# An antibody Fv against cytidine deaminase

The binder covered a surface of a Bacillota cytidine deaminase made up of the N-terminal helix, two strands joined by a short turn, and the end of another helix with the loop and strand that follow it. This patch mixes acidic and basic side chains with a few hydrophobic ones.

Target sequence: MATTELIDLAVQASKNAYVPYSHFPIGAVLVAKDGRVFTGVNVENASFGLTNCGERTAIFKAVSEGALDFEELIVYGETEKPISPCGACRQVMAEFFAEDLKVTLVAKDKSTVVMTVKELLPYSFTDLT

Starting heavy and light variable domains: VH: EVQLVESGGGLVQPGGSLRLSCAASGYTSSLATLNWVRQAPGKGLEWVGMIFSYSDTTRYNQKFKDRFTISVDKSKNTLYLQMNSLRAEDTAVYYCARTIPIDPSPFKSYWGQGTLVTVSS VL: DIQMTQSPSSLSASVGDRVTITCRASKTVFKNLAWYQQKPGKAPKLLIYSASNLESGVPSRFSGSGSGTDFTLTISSLQPEDFATYYCQQLLDTPYTFGQGTKVEIK

This is the structural model for those sequences.
């Protein structure tokens, strides 16, 4: 279960989201096994397909800074129920995360659902043998 | 304000054991990385190892792998270094250091004043 | 292990001089590099984190630059309290190795 400190960090990160179209800020917190912590927010575009999710923002930031070994992902959204990552974010998670990595999905009342990467993307497209 | 105080240093014979403590006071974070760093007299800094307090993941400089063990007692906010099979070359000041790396926040690094370990017959 | 090589090992300078210390990593550490100051009998003090970010309370005459393998600590106008030993440390991958140190002495 994600700590209150990690959830609060995701909530604070979400305040920096660029969401002029949906008005639904997302904050993500990615914890690396070496103790580095990366935040991400959704950055929307008028061309909807060019929008970048908060989860992907955090992951791409971490990878671009040399972090490849992760402990946990927290995703906060100002939603009534814990948010559901989109398919593109689930595929990016499958690329960079161990199948058993815990993803904590947090609603606006701070209620949570915890899922593994495998549960989020069963039968993933990561084995090209 | 975070304060770190090392203790448990002293004189020990070769082959002996010693447990160092690092008590933290003030602000604490579950995301802290807790490090041991040593400095032999007149020499530079040498990283010994760390524990990520959130997950209890430990990492060691391989030269100490089988002799030194890092642990934390979260209820006492205290970091430990168990040193076994001590050698003369382990004579050093041992520092504990706490870092809280939170992106995009500033990287915070807090150091204790050190405790001297002397390994001598 | 990632090797960290500082240059020079020591230098002599006068108050007011511009001082430059370099640190080279044996492989890219991206911007995962810190600079420390240590005075005799004291614990190291963080100056620069993430290669270029100044720690709170550190005078603005200190600056850091670089990424990848080559890093520089600059003191724009050396002050009497800046005579110390300076260390770089890579923070990408364990063991989190230090450079061998650079002693800055009064000329």
């Amino acid at each position: 279960m994600a700590t209150t400190e990690l959830i609060d960090l995701a909530v604070q990160a979400s305040k920096n989201a660029y969401v002029p179209y949906s008005h639904f800020p997302i904050g993500a917190v990615l914890v690396a096994k070496d103790g580095r912590v990366f935040t991400g927010v959704n950055v929307e575009n008028a061309s909807f397909g060019l929008t970048n999710c908060g989860e992907r923002t955090a992951i791409f930031k971490a990878v671009s800074e040399g972090a490849l070994d992760f402990e946990e992902l927290i995703v906060y959204g100002e939603t009534e129920k814990p948010i559901s990552p989109c398919g593109a974010c689930r595929q990016v998670m499958a690329e960079f995360f161990a199948e058993d990595l815990k993803v904590t999905l947090v609603a606006k009342d701070k209620s949570t659902v915890v899922m593994t990467v495998k549960e989020l993307l069963p039968y993933s497209f990561t084995d090209l043998t | 304000e975070v304060q770190l105080v090392e203790s448990g240093g002293g004189l020990v014979q070769p082959g002996g054991s010693l447990r160092l403590s690092c008590a933290a006071s003030g602000y604490t974070s579950s995301l802290a990385t807790l490090n041991w760093v040593r400095q032999a007299p007149g020499k530079g800094l040498e990283w010994v190892g760390m524990i990520f307090s959130y997950s209890d993941t430990t990492r060691y400089n391989q030269k100490f792998k089988d002799r030194f063990t890092i642990s934390v007692d979260k209820s006492k906010n205290t970091l430990y270094l168990q040193m076994n099979s001590l050698r003369a070359e382990d004579t050093a000041v041992y520092y504990c250091a706490r870092t809280i790396p939170i992106d995009p926040s500033p990287f915070k690094s807090y150091w204790g004043q050190g405790t001297l370990v002397t390994v001598s017959s | 292990d990632i090797q960290m090589t500082q240059s020079p090992s020591s230098l002599s300078a006068s108050v007011g001089d511009r001082v430059t210390i370099t640190c080279r990593a044996s492989k890219t550490v991206f911007k995962n590099l810190a600079w420390y100051q240590q005075k005799p009998g004291k614990a190291p003090k963080l100056l620069i984190y993430s290669a270029s970010n100044l720690e709170s309370g550190v005078p603005s005459r200190f600056s850091g630059s670089g990424s990848g393998t080559d890093f520089t600590l600059t003191i724009s106008s050396l002050q009497p309290e800046d005579f110390a030993t300076y260390y770089c440390q890579q923070l990408l991958d364990t063991p989190y190795t230090f450079g061998q140190g650079t002693k800055v002495e009064i000329k």

Residues are numbered sequentially along each chain, without an antibody numbering scheme, and binder residues are marked heavy or light. All structures and binding effects were predicted from modelled interfaces, and none was measured. Each design was built on and compared with the reference, the best design up to that point, beginning with the starting Fv.

## Heavy CDR1 and the light-chain rim

Design 1 combined heavy Thr33Tyr with light Phe30Lys and was predicted to bind far worse. In the reference, heavy Thr33 only grazed target Asp34 and Gly35, while light Phe30 lay against target Glu65 and Gly66. The variant gave no reliable binding pose. Tyrosine may have been too bulky beside the turn, or lysine a poor replacement for a flat ring, but the effects could not be separated. Neither substitution was kept.

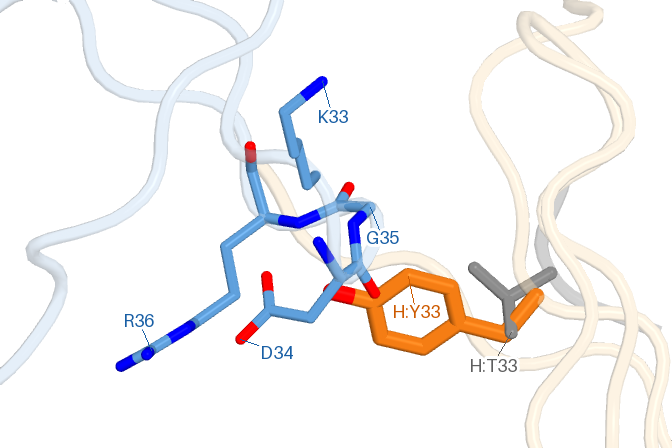
Heavy Thr33Tyr, overlaid on the earlier pose near target Lys33 to Arg36, with the old side chain gray, the new one orange and target residues blue. The close-ups each come from a single predicted structure, whose polar contacts are dashed; only those that persist from model to model count as bonds in the text.

Heavy Ser30Asn and light Tyr96His, in design 2, were strongly disfavored by the calculation and dropped. Heavy Ser30 had hydrogen-bonded to target Glu5 through both backbone and side chain, whereas light Tyr96 had made only marginal contact with target Asp34. The variant could not be placed with confidence. The longer asparagine might have spoiled the fit to the glutamate, though the histidine could also have contributed.

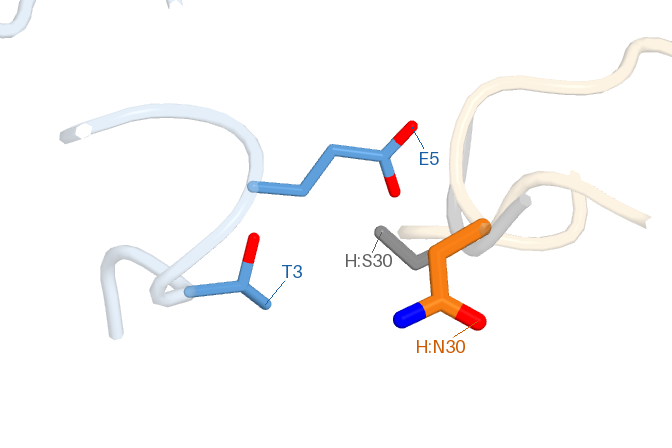
Heavy Ser30Asn beside target Thr3 and Glu5.

## Heavy CDR3 and light CDR3

Design 3, with heavy Asp103Thr and light Tyr96Val, was expected to be a much weaker binder. Heavy Asp103 had paired its backbone with that of target Val37, rested on target Phe38, hydrogen-bonded to target Thr39 and formed a salt bridge with target Lys61. Neutral threonine cannot supply that salt bridge, a plausible cost, although valine also removed the light-chain ring near target Asp34. No dependable pose emerged, and the reference stood.

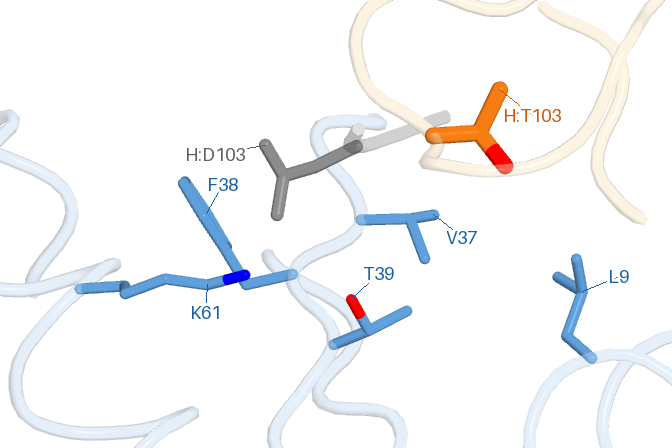
Heavy Asp103Thr with target Leu9, Val37, Phe38, Thr39 and Lys61.

Heavy Pro101Asn alone made design 4, which was predicted to bind far better and became the reference. Like the proline, the asparagine lay against target Arg36 and made a backbone-to-backbone hydrogen bond with target Val37. The gain appeared two residues along, where heavy Asp103 added a hydrogen bond to target Thr39. Releasing the proline's backbone constraint may have let the loop settle more closely along the target strand.

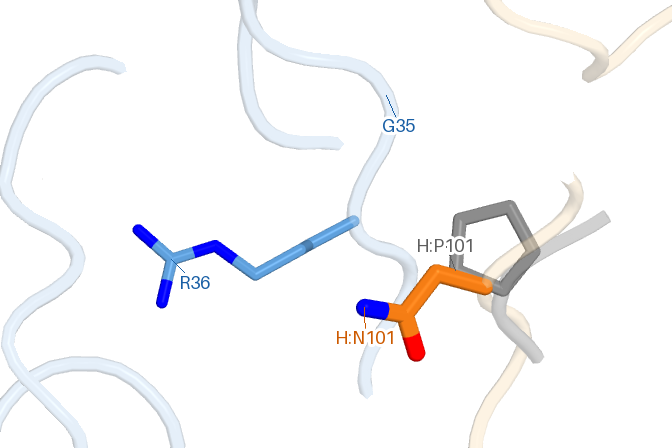
Heavy Pro101Asn next to target Gly35 and Arg36.

The calculation favored light Leu92Asn in design 5, and it too was carried forward. Leucine had rested on target Gly66, whereas the asparagine made a backbone hydrogen bond to target Arg36. Light Tyr96 also gained a hydrogen bond to target Asp34, while heavy Tyr54 lost its packing against target Glu71. A polar residue seemed to suit this charged area, perhaps by letting light CDR3 sit better against the turn.

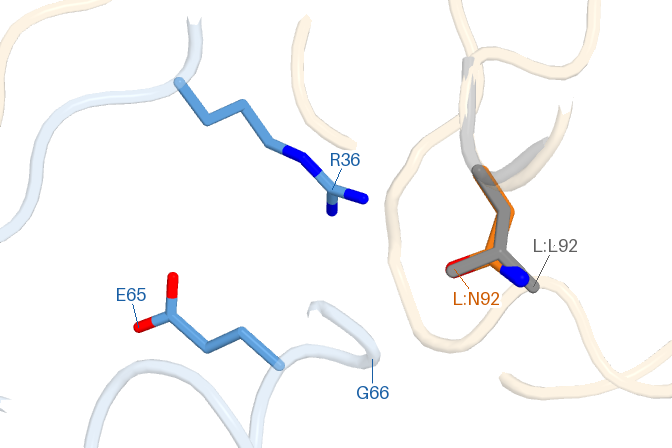
Light Leu92Asn among target Arg36, Glu65 and Gly66.

Light Tyr96Trp, in design 6, was predicted to be neutral and was not adopted. The tyrosine's hydrogen bond to target Asp34 gave way to packing of the larger indole against the same residue. The two kinds of contact were apparently of similar worth.

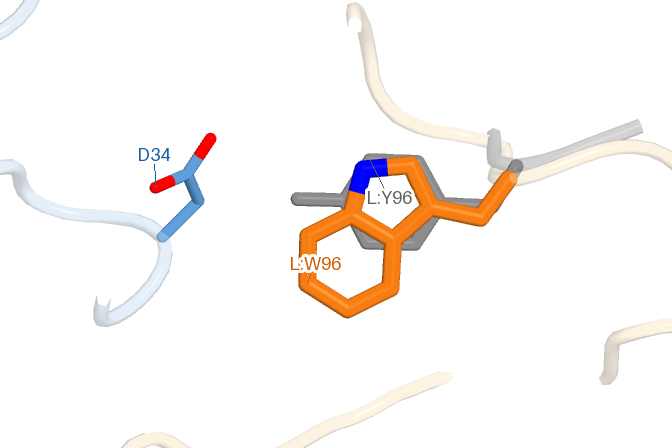
Light Tyr96Trp beside target Asp34.

Design 7 introduced heavy Ile102Val and was expected to bind about as well as the reference, which stayed in place. Both side chains packed against target Leu9 and Val37. This small hydrophobic patch seemed equally content with either branched residue, with no need for isoleucine's extra carbon.

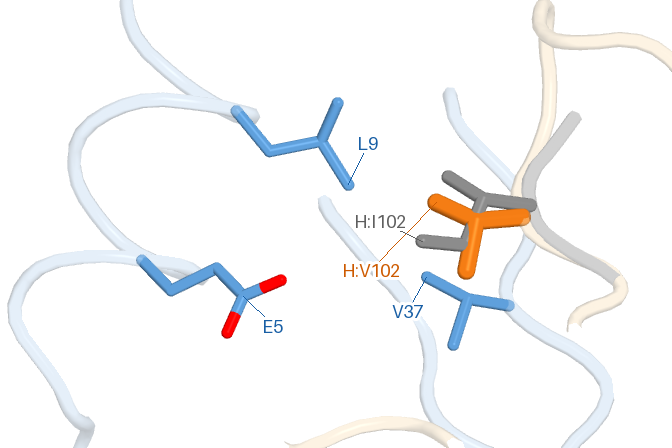
Heavy Ile102Val with target Glu5, Leu9 and Val37.

## Heavy CDR1 and CDR2, light CDR1 and CDR2

In design 8, heavy Thr33Lys together with heavy Tyr54Asn was predicted to be highly deleterious. In the current reference, heavy Thr33 hydrogen-bonded to the backbone of target Asp34, and heavy Tyr54 covered target Thr3, Leu6 and Glu72 while hydrogen-bonding to that glutamate. The variant had no trustworthy pose and was discarded. Asparagine offers much less packing surface and lysine needs more room than threonine, so either could have been responsible.

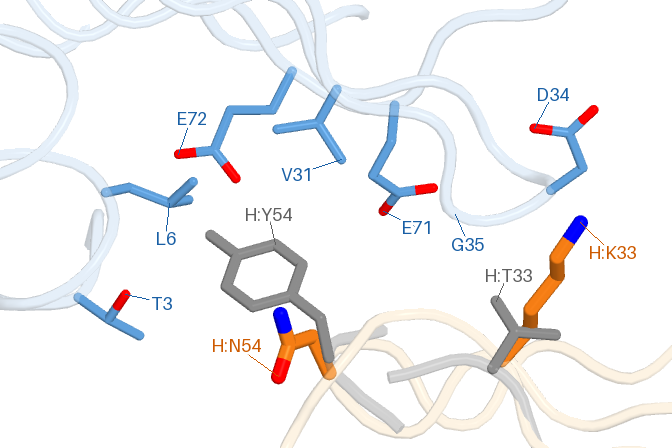
Heavy Tyr54Asn and Thr33Lys, overlaid on the earlier pose, with target Thr3, Leu6, Val31, Asp34, Gly35, Glu71 and Glu72.

Light Glu55Asp left the predicted binding of design 9 essentially unchanged and was not retained. Neither residue made a lasting contact with the target, consistent with a conservative change outside the interface.

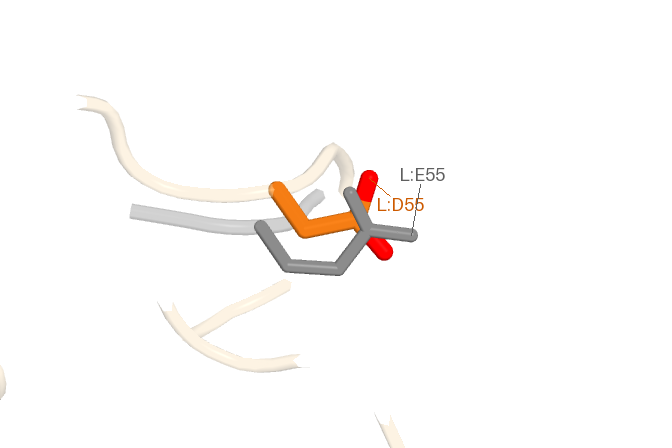
Light Glu55Asp, with no target residue close enough to be drawn.

Design 10 carried light Phe30Asp and was predicted to bind far worse, so it was set aside. Phenylalanine had covered target Ser64, Glu65 and Gly66, but aspartate held no stable contact and the pose shifted. Hydrogen bonds from heavy Thr33 and light Tyr96 to target Asp34 disappeared, as did the one from light Asn92 to target Arg36. Losing the ring probably loosened this edge, and a negative charge near target Glu65 may have added repulsion.

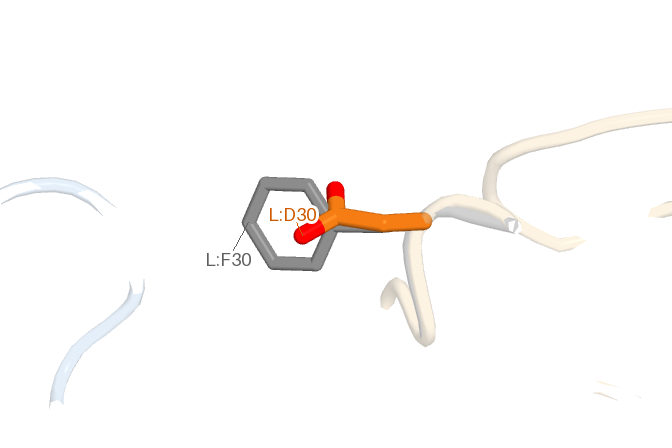
Light Phe30Asp, with the old binder overlaid on the new pose and no target residue near enough to show.

Pairing heavy Phe52Gln with light Phe30Tyr made design 11 a much weaker predicted binder, and neither was kept. Heavy Phe52 had packed on target Val31 and Gly35, and light Phe30 on target Ser64 to Gly66. No convincing pose was found. Glutamine gave up a hydrophobic face while tyrosine preserved its ring, making the heavy-chain change the likelier cause, but the added hydroxyl was never tested alone.

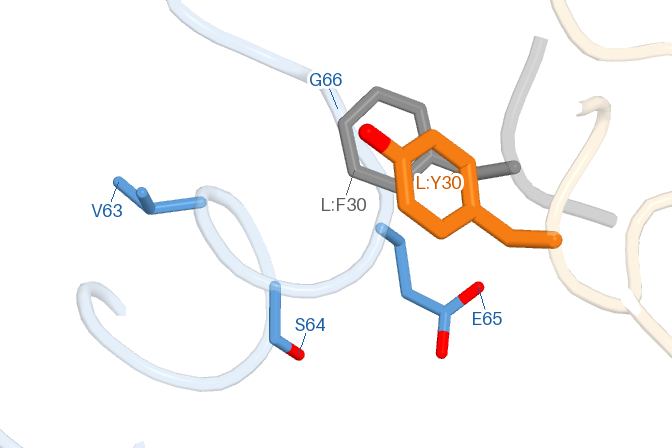
Light Phe30Tyr near target Val63, Ser64, Glu65 and Gly66.

## The CDR3 and CDR1 loops of both chains

Design 12 joined heavy Pro104Thr to light Tyr96Trp and was expected to be a stronger binder, so it became the reference. Heavy Pro104 had scarcely reached target Thr39, whereas threonine packed against it, and heavy Asp103 now did so too. Tryptophan again traded the hydrogen bond to target Asp34 for packing. Since that substitution had been neutral by itself on the same reference, the threonine probably supplied the gain, although the two might have cooperated.

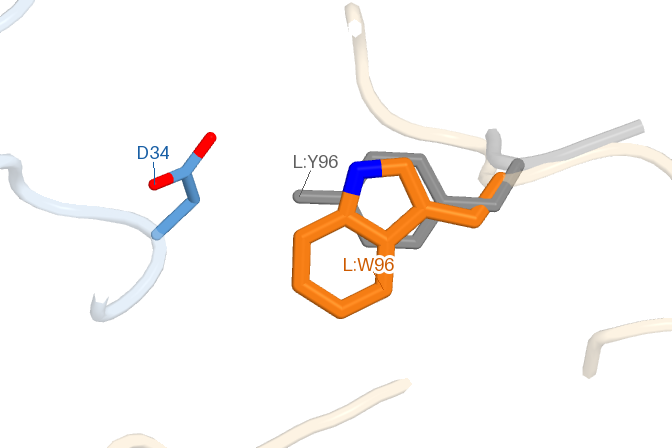
Light Tyr96Trp against target Asp34.

Light Phe30Ser, in design 13, was disfavored by the calculation and left behind. Where the ring had spanned target Ser64 to Gly66, serine only brushed target Glu65 and Gly66. The penalty was milder than that of aspartate on the earlier reference, suggesting that lost packing was costly in itself and that negative charge made matters worse.

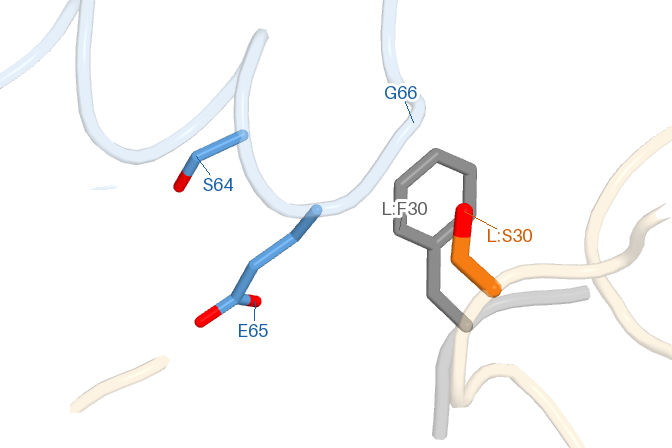
Light Phe30Ser beside target Ser64, Glu65 and Gly66.

For design 14, heavy Leu31Ile was predicted to make little difference, and leucine stayed. Isoleucine kept the contact with target Leu6 but gave up that with target Glu5. Elsewhere, heavy Ser30 gained a hydrogen bond to target Thr3 and heavy Asp103 packed against target Lys61, while heavy Tyr54 stopped packing on target Glu72. These small changes appeared to cancel.

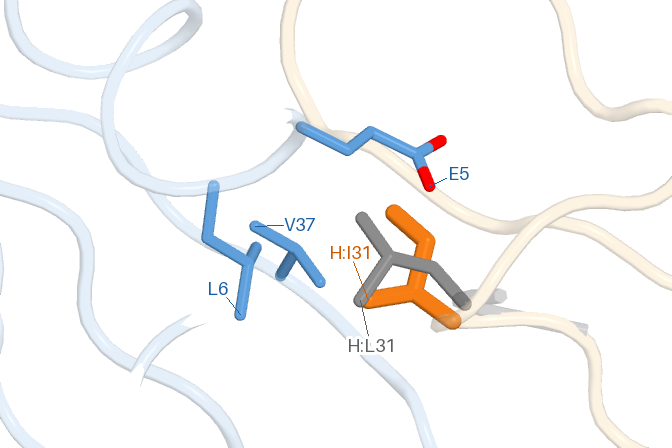
Heavy Leu31Ile with target Glu5, Leu6 and Val37.

Heavy Thr33Pro was predicted to be strongly deleterious in design 15 and was rejected. Proline packed on target Gly35 but could not replace the threonine's hydrogen bond to the backbone of target Asp34. Heavy Ser30 also lost both hydrogen bonds to target Glu5, which suggested that the rigid residue had disturbed the rest of heavy CDR1.

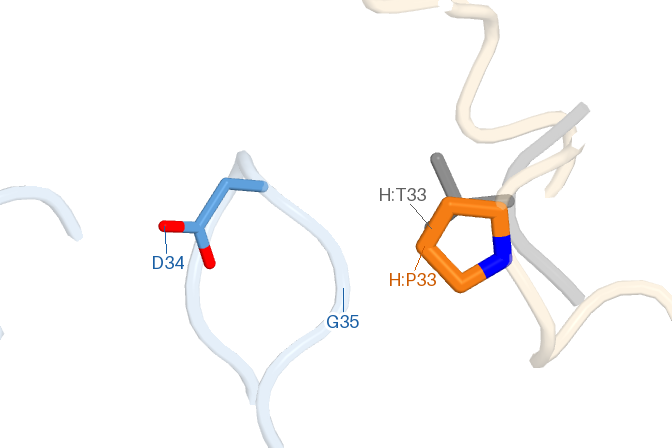
Heavy Thr33Pro at target Asp34 and Gly35.

Design 16, with heavy Thr104Phe, was expected to be a far weaker binder and was not kept. The phenylalanine lay against target Lys61 instead of target Thr39, and light Phe30 lost its contact with target Ser64. The ring was probably too large to sit where threonine had, and its new contact did not appear to compensate.

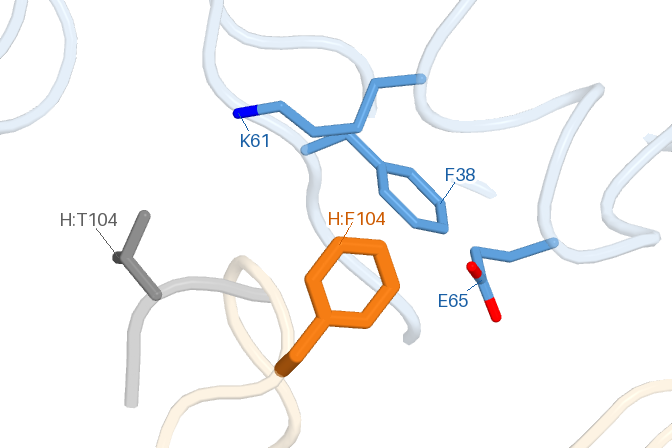
Heavy Thr104Phe, with the old binder overlaid on the new pose, near target Phe38, Lys61 and Glu65.

## The resulting complex

Design 12 was the best overall, carrying heavy Pro101Asn and Pro104Thr with light Leu92Asn and Tyr96Trp. It was predicted to bind far better than the starting Fv, with a confidently modelled interface.

Final sequences: VH: EVQLVESGGGLVQPGGSLRLSCAASGYTSSLATLNWVRQAPGKGLEWVGMIFSYSDTTRYNQKFKDRFTISVDKSKNTLYLQMNSLRAEDTAVYYCARTINIDTSPFKSYWGQGTLVTVSS VL: DIQMTQSPSSLSASVGDRVTITCRASKTVFKNLAWYQQKPGKAPKLLIYSASNLESGVPSRFSGSGSGTDFTLTISSLQPEDFATYYCQQLNDTPWTFGQGTKVEIK

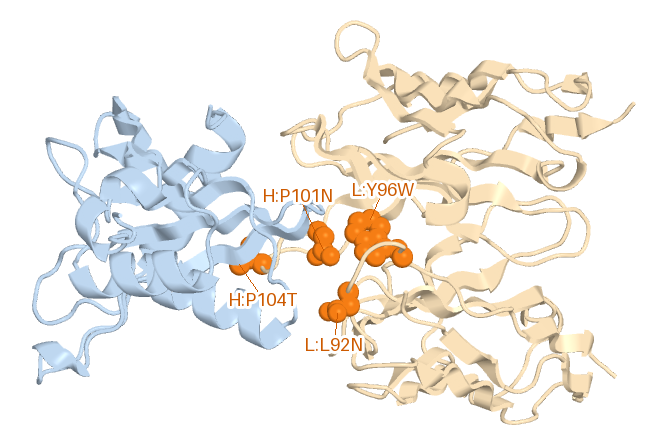
The final complex, with the target pale blue, the binder pale orange and side chains that differ from the start as orange spheres.

## What the target wants from a binder

The predictions favored a heavy CDR3 lying closely along target Val37 to Thr39, with asparagine over proline at heavy 101, isoleucine or valine at heavy 102, and probably a compact threonine at heavy 104. Heavy Asp103 added backbone pairing and a salt bridge to target Lys61, though it was never changed alone.

Around this core, the calculation favored phenylalanine at light 30 over the helix end and asparagine at light 92 near target Arg36. It accepted tyrosine or tryptophan at light 96, and leucine or isoleucine at heavy 31. Small hydroxyl residues at heavy 30 and 33 bonded to target Glu5 and Asp34, while heavy Phe52 and Tyr54 supplied aromatic packing. Of these four, only heavy Thr33 was substituted on its own.

The clearest things to avoid, according to the predictions, were proline at heavy 33, a bulky ring at heavy 104, and a small polar or especially an acidic residue at light 30.